# Designing a minibinder for a Bys1 family protein

How does a small helical protein grip a surface where little hydrophobic side chains sit among serines, glutamines and exposed backbone? Burying nonpolar surface is favorable, but covering a polar group costs it its water, so the binder has to balance shape against hydrogen bonding. That is the problem posed by this site, a patch of strands and loops on a Bys1 family protein from Aureobasidium pullulans.

Target sequence: MHFSTFTAASVLALASSTFASKVAVKNNCPQDIFLQITRQDQSHTQQKIASNGGYFSEQLNGQGNSYGITKNQDYYSPNTPKLIWGASDSAGVVYYSLNNVDGNPFNGQSVKLTGNQQSCPAVTSVDGSTKACSNVNDFTLTLC

Starting design, a 78-residue minibinder: MEELIRELFKYLDEKNLEVKEVEVSAQEPNEEILEEFFKKAEKSLKSQLKKLDKETAEKIRRMFKRILREIRRRKRRQ

Computed backbone of the complex, before any changes:
Amino acid sequence: MHFSTFTAASVLALASSTFASKVAVKNNCPQDIFLQITRQDQSHTQQKIASNGGYFSEQLNGQGNSYGITKNQDYYSPNTPKLIWGASDSAGVVYYSLNNVDGNPFNGQSVKLTGNQQSCPAVTSVDGSTKACSNVNDFTLTLC
Amino acid sequence: MEELIRELFKYLDEKNLEVKEVEVSAQEPNEEILEEFFKKAEKSLKSQLKKLDKETAEKIRRMFKRILREIRRRKRRQ
Repeated sequence: MHFSTFTAASVLALASSTFASKVAVKNNCPQDIFLQITRQDQSHTQQKIASNGGYFSEQLNGQGNSYGITKNQDYYSPNTPKLIWGASDSAGVVYYSLNNVDGNPFNGQSVKLTGNQQSCPAVTSVDGSTKACSNVNDFTLTLC
Repeated sequence: MEELIRELFKYLDEKNLEVKEVEVSAQEPNEEILEEFFKKAEKSLKSQLKKLDKETAEKIRRMFKRILREIRRRKRRQ
């Protein structure tokens, strides 16, 4: 009575879901980090990623996603340095970049954005340049 | 079009081809930026394509041409 009768059509929609990149953050640093995910509509969530191998992943959905990383919870403070991974999937192409905002939270520490497709470029310096590759590539931001 | 793009990149990976670091002019995707990306990506493969057999190189060029034609079609409808 209260359930939508989504039968074969619902299953077919799930089976015909578009391919999407996995995006992941791996925290090898000796301290916890905080991940602020901001969506195109400006909604956001925050979660902690534990030190020494903590891990987050999701499917990249659509445009305007921001994976912002800080070493404290006060994300919007101008005194909180931020590493911001911008990622947008449009027409099966992922546009991605790394920027520092309000300083560099990982100064002197390793920051690498890599993928599992050899045809797709990594980001090994935080310089704000925008790179692109097919969404067959999965992306991992590795800290430390 | 998305399937064509995925098939292209799977094929490039199968043939051990590298799209060298291709930067696009803006982070906000649109058909202009998408076209920029594919033009640059094809150019970045130019020397690698010369080392392949003719049939494989021509297949890759055809895949790029189909994708670029579709992008241009979408641009005209905007």

All structures and binding effects here come from computation rather than measurement.

The binder meets the target with its first helix, a long loop and its second helix. Every change is to the binder, and residues on the other side are marked as the target's. Each design is built on and compared with the running best, initially the starting design.

## F9I, E21M and L34S

Which binds more tightly, the design with F9I, E21M and L34S or the running best?

Prediction: The running best, by a wide margin. F9 in the first helix lies against target C133 and S134, loop residue E21 against target K131, and L34 in the second helix against target V93. The variant cannot be placed reliably on the target. Shrinking two hydrophobic side chains may be the cause, but no single change can be blamed.

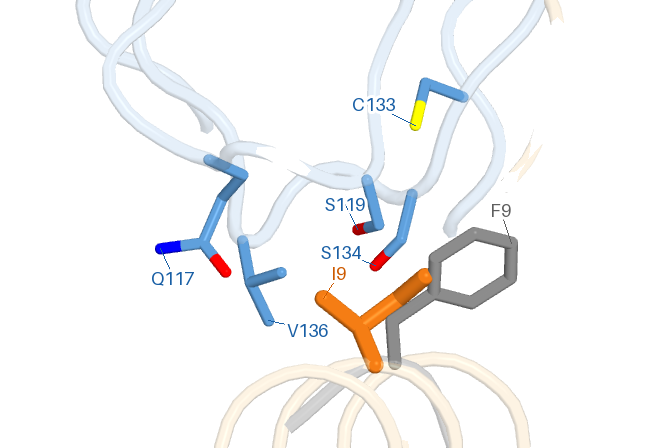
F9I, with the variant laid onto the earlier pose, shows the old side chain in gray, the new in orange, and target residues including C133 and S134 in blue. These views use one predicted model apiece and draw its polar contacts as dashes; the text goes by what most predictions agree on, which may be fewer bonds.

## F37V

Is F37V worth synthesizing if the goal is tighter binding?

Prediction: Probably not; binding looks unchanged. In the second helix, F37 covers target V93 and A132, whereas valine meets target Y95 and A132. Binder V22 gains a backbone hydrogen bond to target A132, while F9 loses touch with target C133. These shifts may cancel, and the starting design stays.

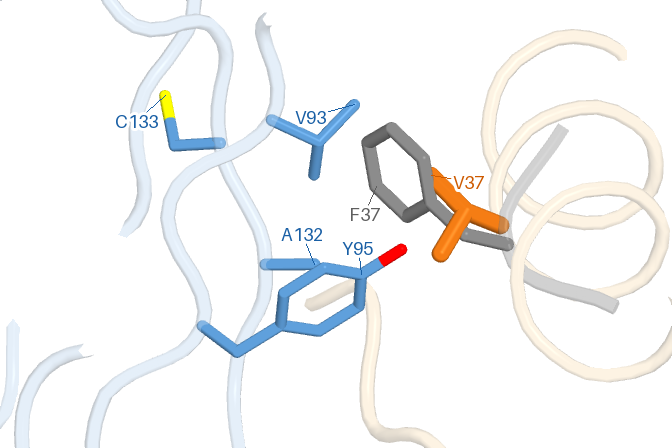
F37V beside target V93, Y95, A132 and C133.

## D13L

Is there any binding benefit from D13L?

Prediction: None; it is a liability. D13, in the first helix, rests against target Q117 and hydrogen bonds to the backbone of target Q118. Leucine's side chain cannot make that bond, which may explain why the variant finds no dependable pose.

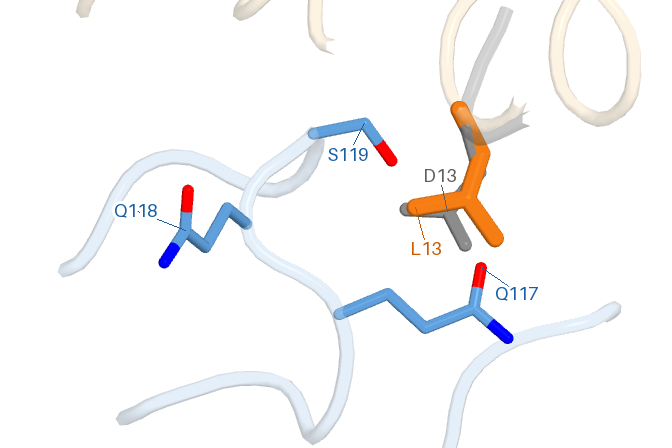
D13L beside target Q117, Q118 and S119.

## E2H

What is the binding consequence of E2H?

Prediction: Reduced binding. E2, at the start of the first helix, touches target A91, and with histidine the binder's placement becomes uncertain. A ring may fit less easily than a flexible acid, though this contact alone explains little.

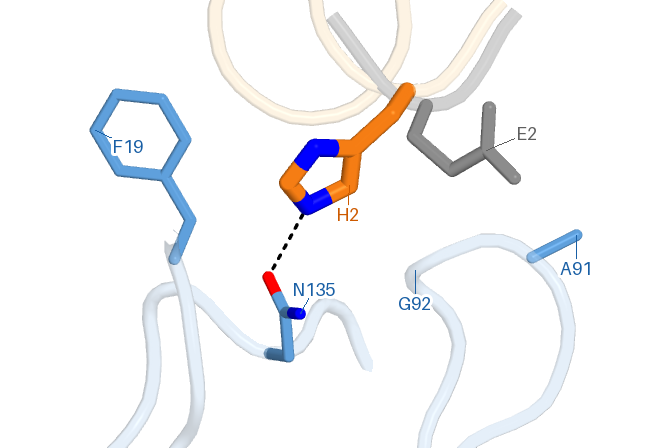
E2H near target F19, A91, G92 and N135.

## V19L, I33S and A41V

Might V19L, I33S and A41V together be expected to weaken binding?

Prediction: No; this design should bind better. In the loop, V19 makes a backbone hydrogen bond with target S119, and leucine rests against that serine instead. In the second helix, S33 keeps isoleucine's contact with target Y95 and adds a hydrogen bond to it. Position 41 has no steady target contact before or after.

Elsewhere, binder V22 and L34 gain backbone hydrogen bonds to target A132 and Y95 respectively, and F37 reaches target C133 as F9 leaves it. The added bonds plausibly help, but credit belongs to the set. All three changes enter the running best.

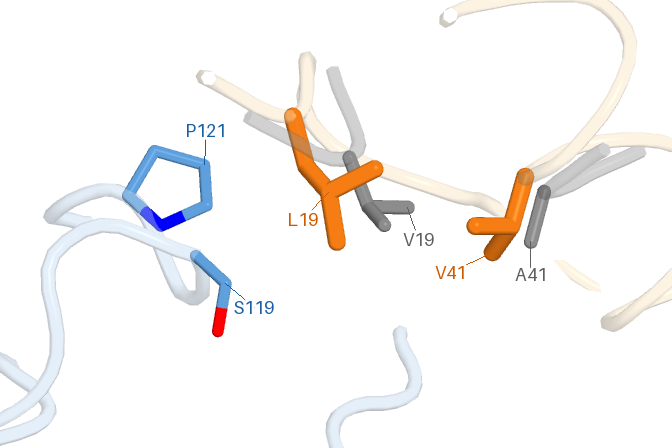
V19L and A41V, shown with target S119 and P121.

## K10E, L19V and S33I

Compared with the running best, does the design with K10E, L19V and S33I bind more or less tightly?

Prediction: Neither; they look equivalent. Glutamate gives up the contact that K10, in the first helix, makes with target V136. V19 still touches target S119, and I33 still touches target Y95 without the hydrogen bond. Binder F9 gains contact with target S119, P29 leaves target S88, and E23 loses both a hydrogen bond to target S129 and a close approach to the like-charged target D127.

Neither L19 nor S33 therefore seems indispensable. The running best stays as it is.

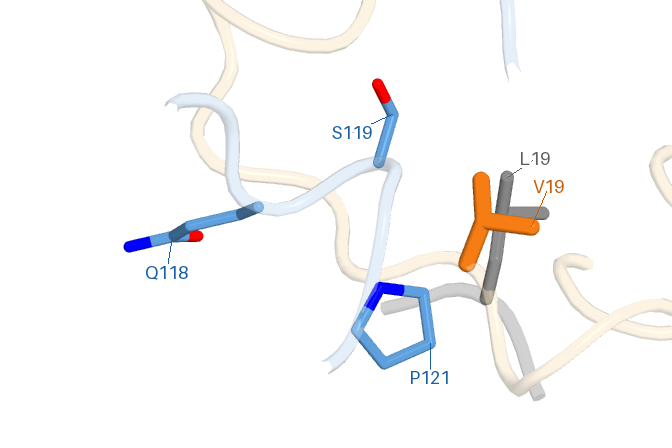
L19V beside target Q118, S119 and P121.

## F9Y

Is F9Y worth making for tighter binding?

Prediction: No, it probably binds far worse. F9 sits against target S134, and the tyrosine variant has no trustworthy pose. Only a hydroxyl is added, which suggests that the spot lacks either room or a hydrogen-bonding partner for it.

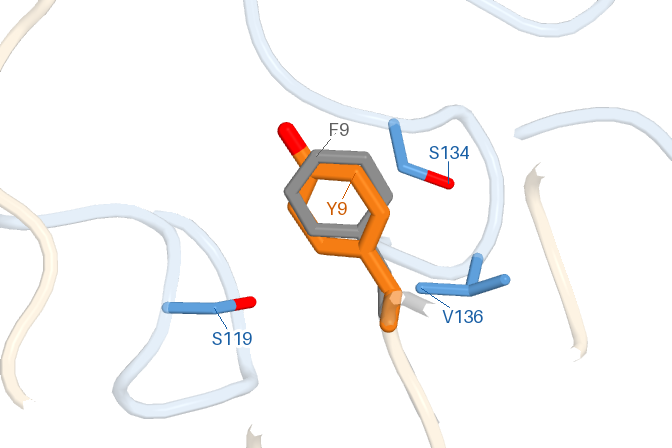
F9Y beside target S119, S134 and V136.

## M1F, I5L and V24L

Do M1F, I5L and V24L bring any binding benefit?

Prediction: None; together they are a severe liability. M1 only grazes target A91, and I5 in the first helix contacts target V93. Loop residue V24 lies against target Y95 and T130 and pairs its backbone with the latter. The variant's position is unresolved. Leucine may disturb that pairing, since valine favors an extended backbone more strongly, but the other changes could also be responsible.

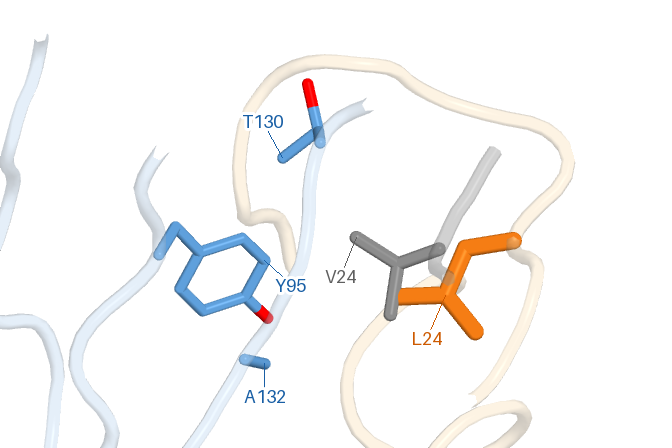
V24L, with the variant laid onto the earlier pose, near target Y95, T130 and A132.

## K10L

In brief, what does K10L do to binding?

Prediction: It enhances binding. Lysine and leucine both lean on target V136, so the contacts show no new partner. Leucine probably offers this valine a better-shaped nonpolar surface while suiting the helix. K10L joins the running best.

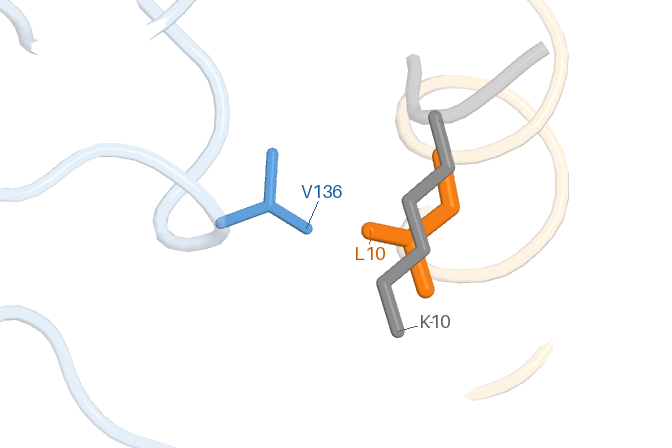
K10L beside target V136.

## L10I

Might L10I bind the target more poorly?

Prediction: Yes, much poorer binding is expected. L10 contacts target V136, but with isoleucine no reliable complex emerges. The two are isomers, so hydrophobicity alone cannot account for this. Isoleucine branches next to the backbone, which may strain the helix or spoil the fit.

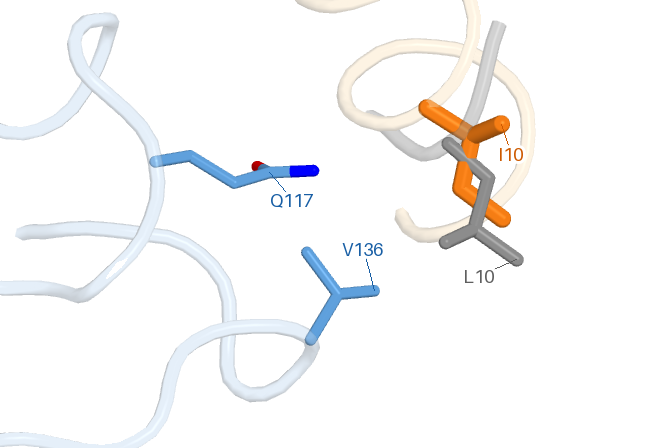
L10I beside target Q117 and V136.

## V22I, N30Q and F37M

Which holds the target more tightly, the running best or the design with V22I, N30Q and F37M?

Prediction: The running best, by far. In the loop, V22 pairs its backbone with target A132 and N30 brushes target Y95, while F37 spans target V93, A132 and C133. The variant has no well-defined placement. Because valine is tolerated at 37 in the starting design, losing the ring is not an obvious explanation, and the cause remains open.

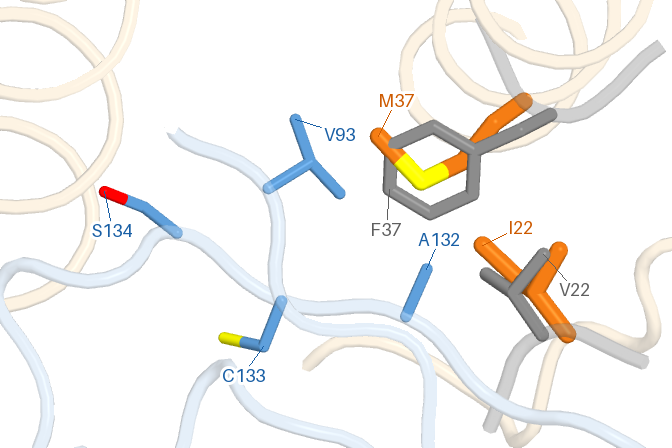
F37M and V22I near target V93, A132, C133 and S134.

## D13Q

Does D13Q merit synthesis as a tighter binder?

Prediction: No, it probably binds far worse. D13 lies against target Q117, and the glutamine variant cannot be docked with confidence. Glutamine is polar but longer and uncharged. Together with D13L, this suggests that the target loop prefers a short carboxylate.

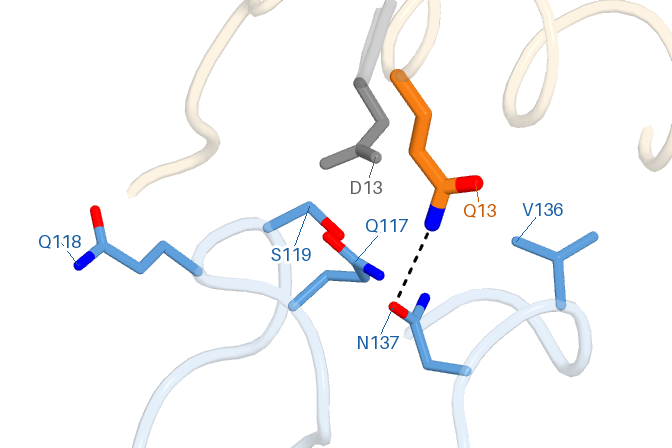
D13Q beside target Q117, Q118 and S119.

## E21D, S33E and F37L

Is anything gained in binding from E21D, S33E and F37L?

Prediction: Nothing; they are a major liability. E21 forms a salt bridge with target K131, S33 hydrogen bonds to target Y95, and F37 covers target V93, A132 and C133. The variant settles into no convincing pose. Shortening one acid, placing another beside the tyrosine and removing a ring could each contribute.

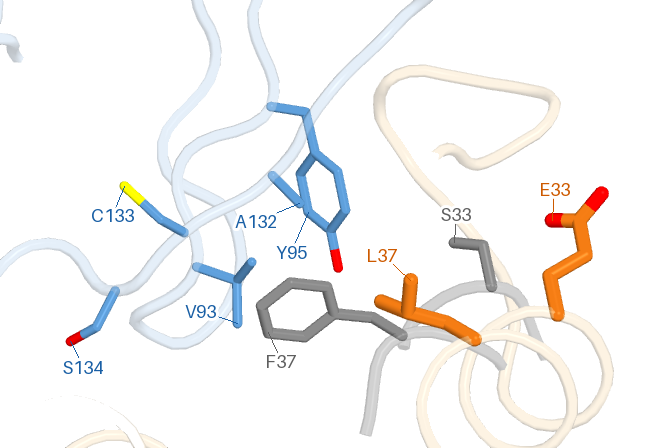
F37L and S33E near target V93, Y95, A132 and C133.

## E2F, V24I and N30L

What is the net effect of E2F, V24I and N30L on binding?

Prediction: Greatly reduced binding. E2 touches target A91, V24 sits against target Y95 and T130, and N30 skims target Y95. With all three replaced, the binding geometry is uncertain. The result fits a dislike of rings at 2 or of extra bulk at 24, without isolating either.

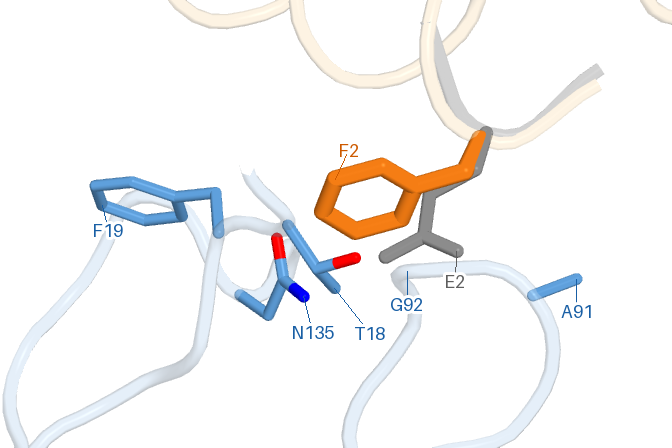
E2F, with the variant laid onto the earlier pose, near target F19, A91, G92 and N135.

## E23H, V24W and P29V

Should E23H, V24W and P29V be expected to weaken binding?

Prediction: Yes, severely. All three lie in the loop, where E23 hydrogen bonds to target S129 near target D127, V24 pairs with target T130, and P29 nestles among target Q63, S88, S90 and Y95. No dependable pose remains. Any relief of charge repulsion at 23 may be outweighed by tryptophan's bulk or the loss of proline's rigidity.

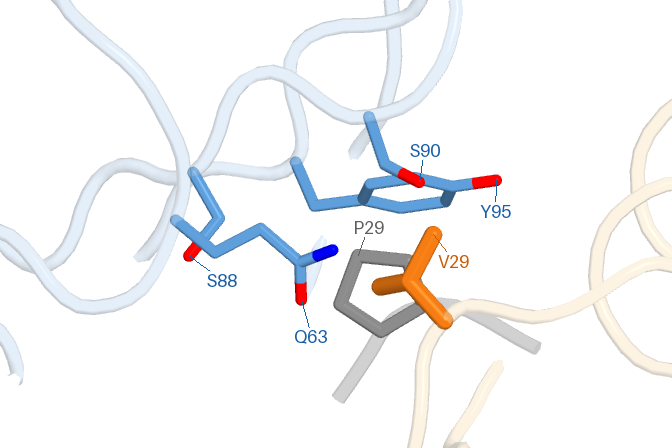
P29V beside target Q63, S88, S90 and Y95.

## E21L

Between E21L and the running best, which binds more tightly?

Prediction: The E21L design. Glutamate touches target K131 and forms a salt bridge with it. Leucine gives up the bridge, keeps the contact and also reaches target P121 and V123. Elsewhere, binder I5 leaves target V93, and E23 sits less closely against target S129.

An exposed salt bridge often earns little because water solvates both charges well, so covering this nonpolar patch is probably the better trade. E21L is carried into the running best.

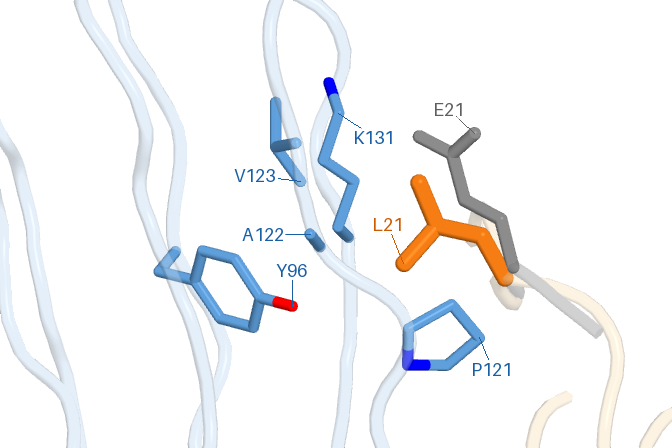
E21L beside target P121, V123 and K131.

## D13Q, K20E and E23P

Is a design with D13Q, K20E and E23P worth synthesizing for tighter binding?

Prediction: No, it probably binds far worse. D13 touches target Q117 and hydrogen bonds to the backbone of target Q118 and S119, whereas glutamine merely brushes target Q118. Loop position 20 grazes target P121 either way. P23 escapes the nearby charge of target D127 but loses the bond to target S129, only skimming target T130 and K131. Binder E2 also leaves target G92.

D13Q is damaging on its own in an earlier design, making it the likeliest cause.

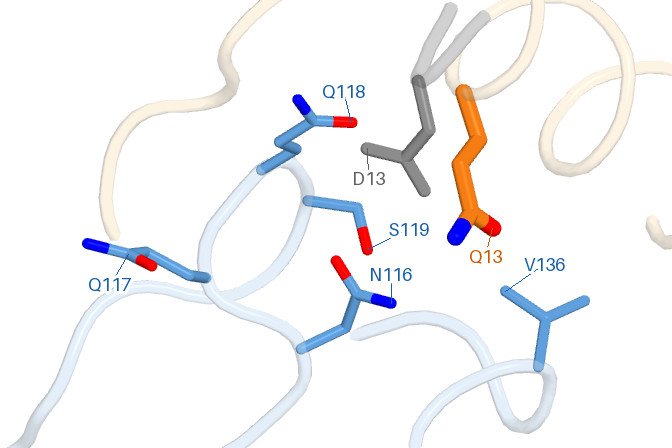
D13Q near target Q117, Q118 and S119.

## L19V, E23M and V24Q

Does binding benefit from L19V, E23M and V24Q?

Prediction: No; the set is a serious liability. L19 contacts target S119, E23 bonds to target S129, and V24 lies against target Y95 and T130. The variant cannot be positioned reliably. Valine is tolerated at 19 earlier, so suspicion falls on methionine's lack of a comparable hydrogen bond or on a polar amide replacing V24.

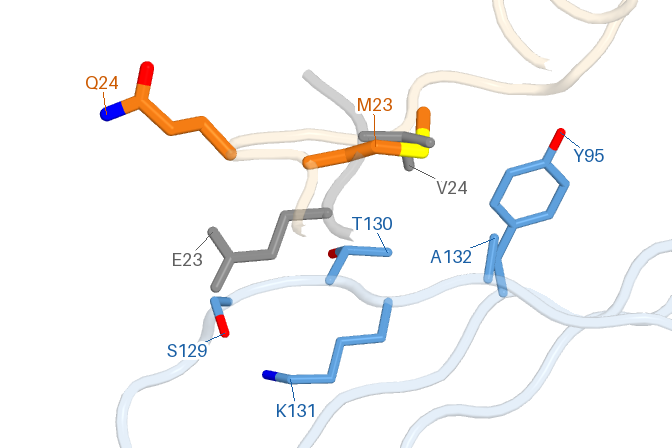
E23M and V24Q near target Y95, S129 and T130.

## L12I, N16G and F38I

How do L12I, N16G and F38I affect binding overall?

Prediction: Greatly enhanced binding. In the first helix, L12 has no steady target contact, and isoleucine just reaches target S119. Loop position 16 brushes target Q118 as either asparagine or glycine. In the second helix, I38 loses phenylalanine's faint contact with target V93, which binder L34 also leaves.

These contacts do not explain the gain. Glycine may ease the turn out of the helix, or the isoleucines may improve the binder's own core. All three changes are kept.

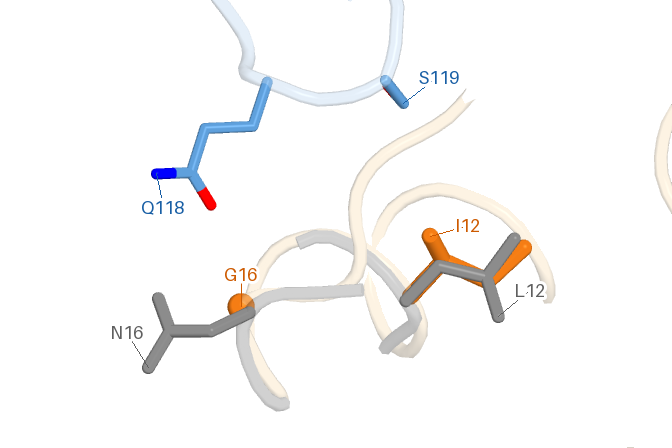
N16G and L12I near target Q118 and S119.

## What this target wants from a binder

The best design overall carries K10L, L12I, N16G, V19L, E21L, I33S, F38I and A41V. It is predicted to bind far better than the start, with a confidently modelled interface.

Final sequence: MEELIRELFLYIDEKGLELKLVEVSAQEPNEESLEEFIKKVEKSLKSQLKKLDKETAEKIRRMFKRILREIRRRKRRQ

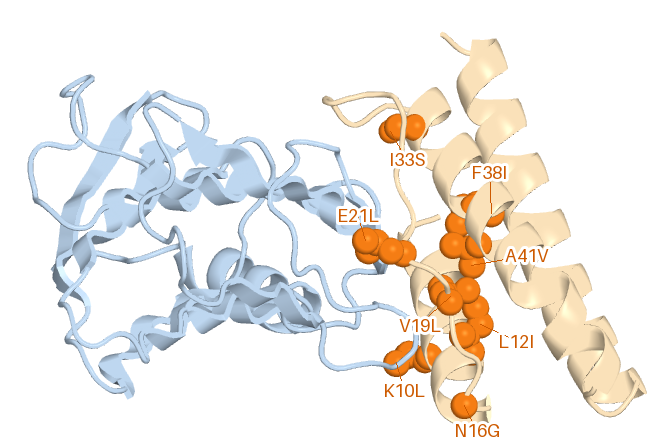
The final complex, with the target pale blue, the binder pale orange and side chains that differ from the start as orange spheres.

Along the first helix, the predictions favor phenylalanine at 9 against target S134 and V136, leucine at 10 against target V136, and aspartate at 13 bonding to the target loop around S119. They also favor keeping E2, which hydrogen bonds to target N135 in the final model.

In the binder's loop, they favor leucine at 21 over target P121, V123 and K131. The best design also pairs the backbones of V22 and V24 with target A132 and T130, and surrounds target Y95 with V24, P29, S33 and L34. F37 covers target V93, A132 and C133, though valine is tolerated there in the starting design.

The predictions argue against histidine at 2, tyrosine at 9, isoleucine at 10, and leucine or glutamine at 13. Every design that replaces V24 also fares far worse, although always alongside other changes. Overall, they favor precisely shaped nonpolar side chains on the target's small hydrophobic patches, with hydrogen bonds to its exposed backbone preserved.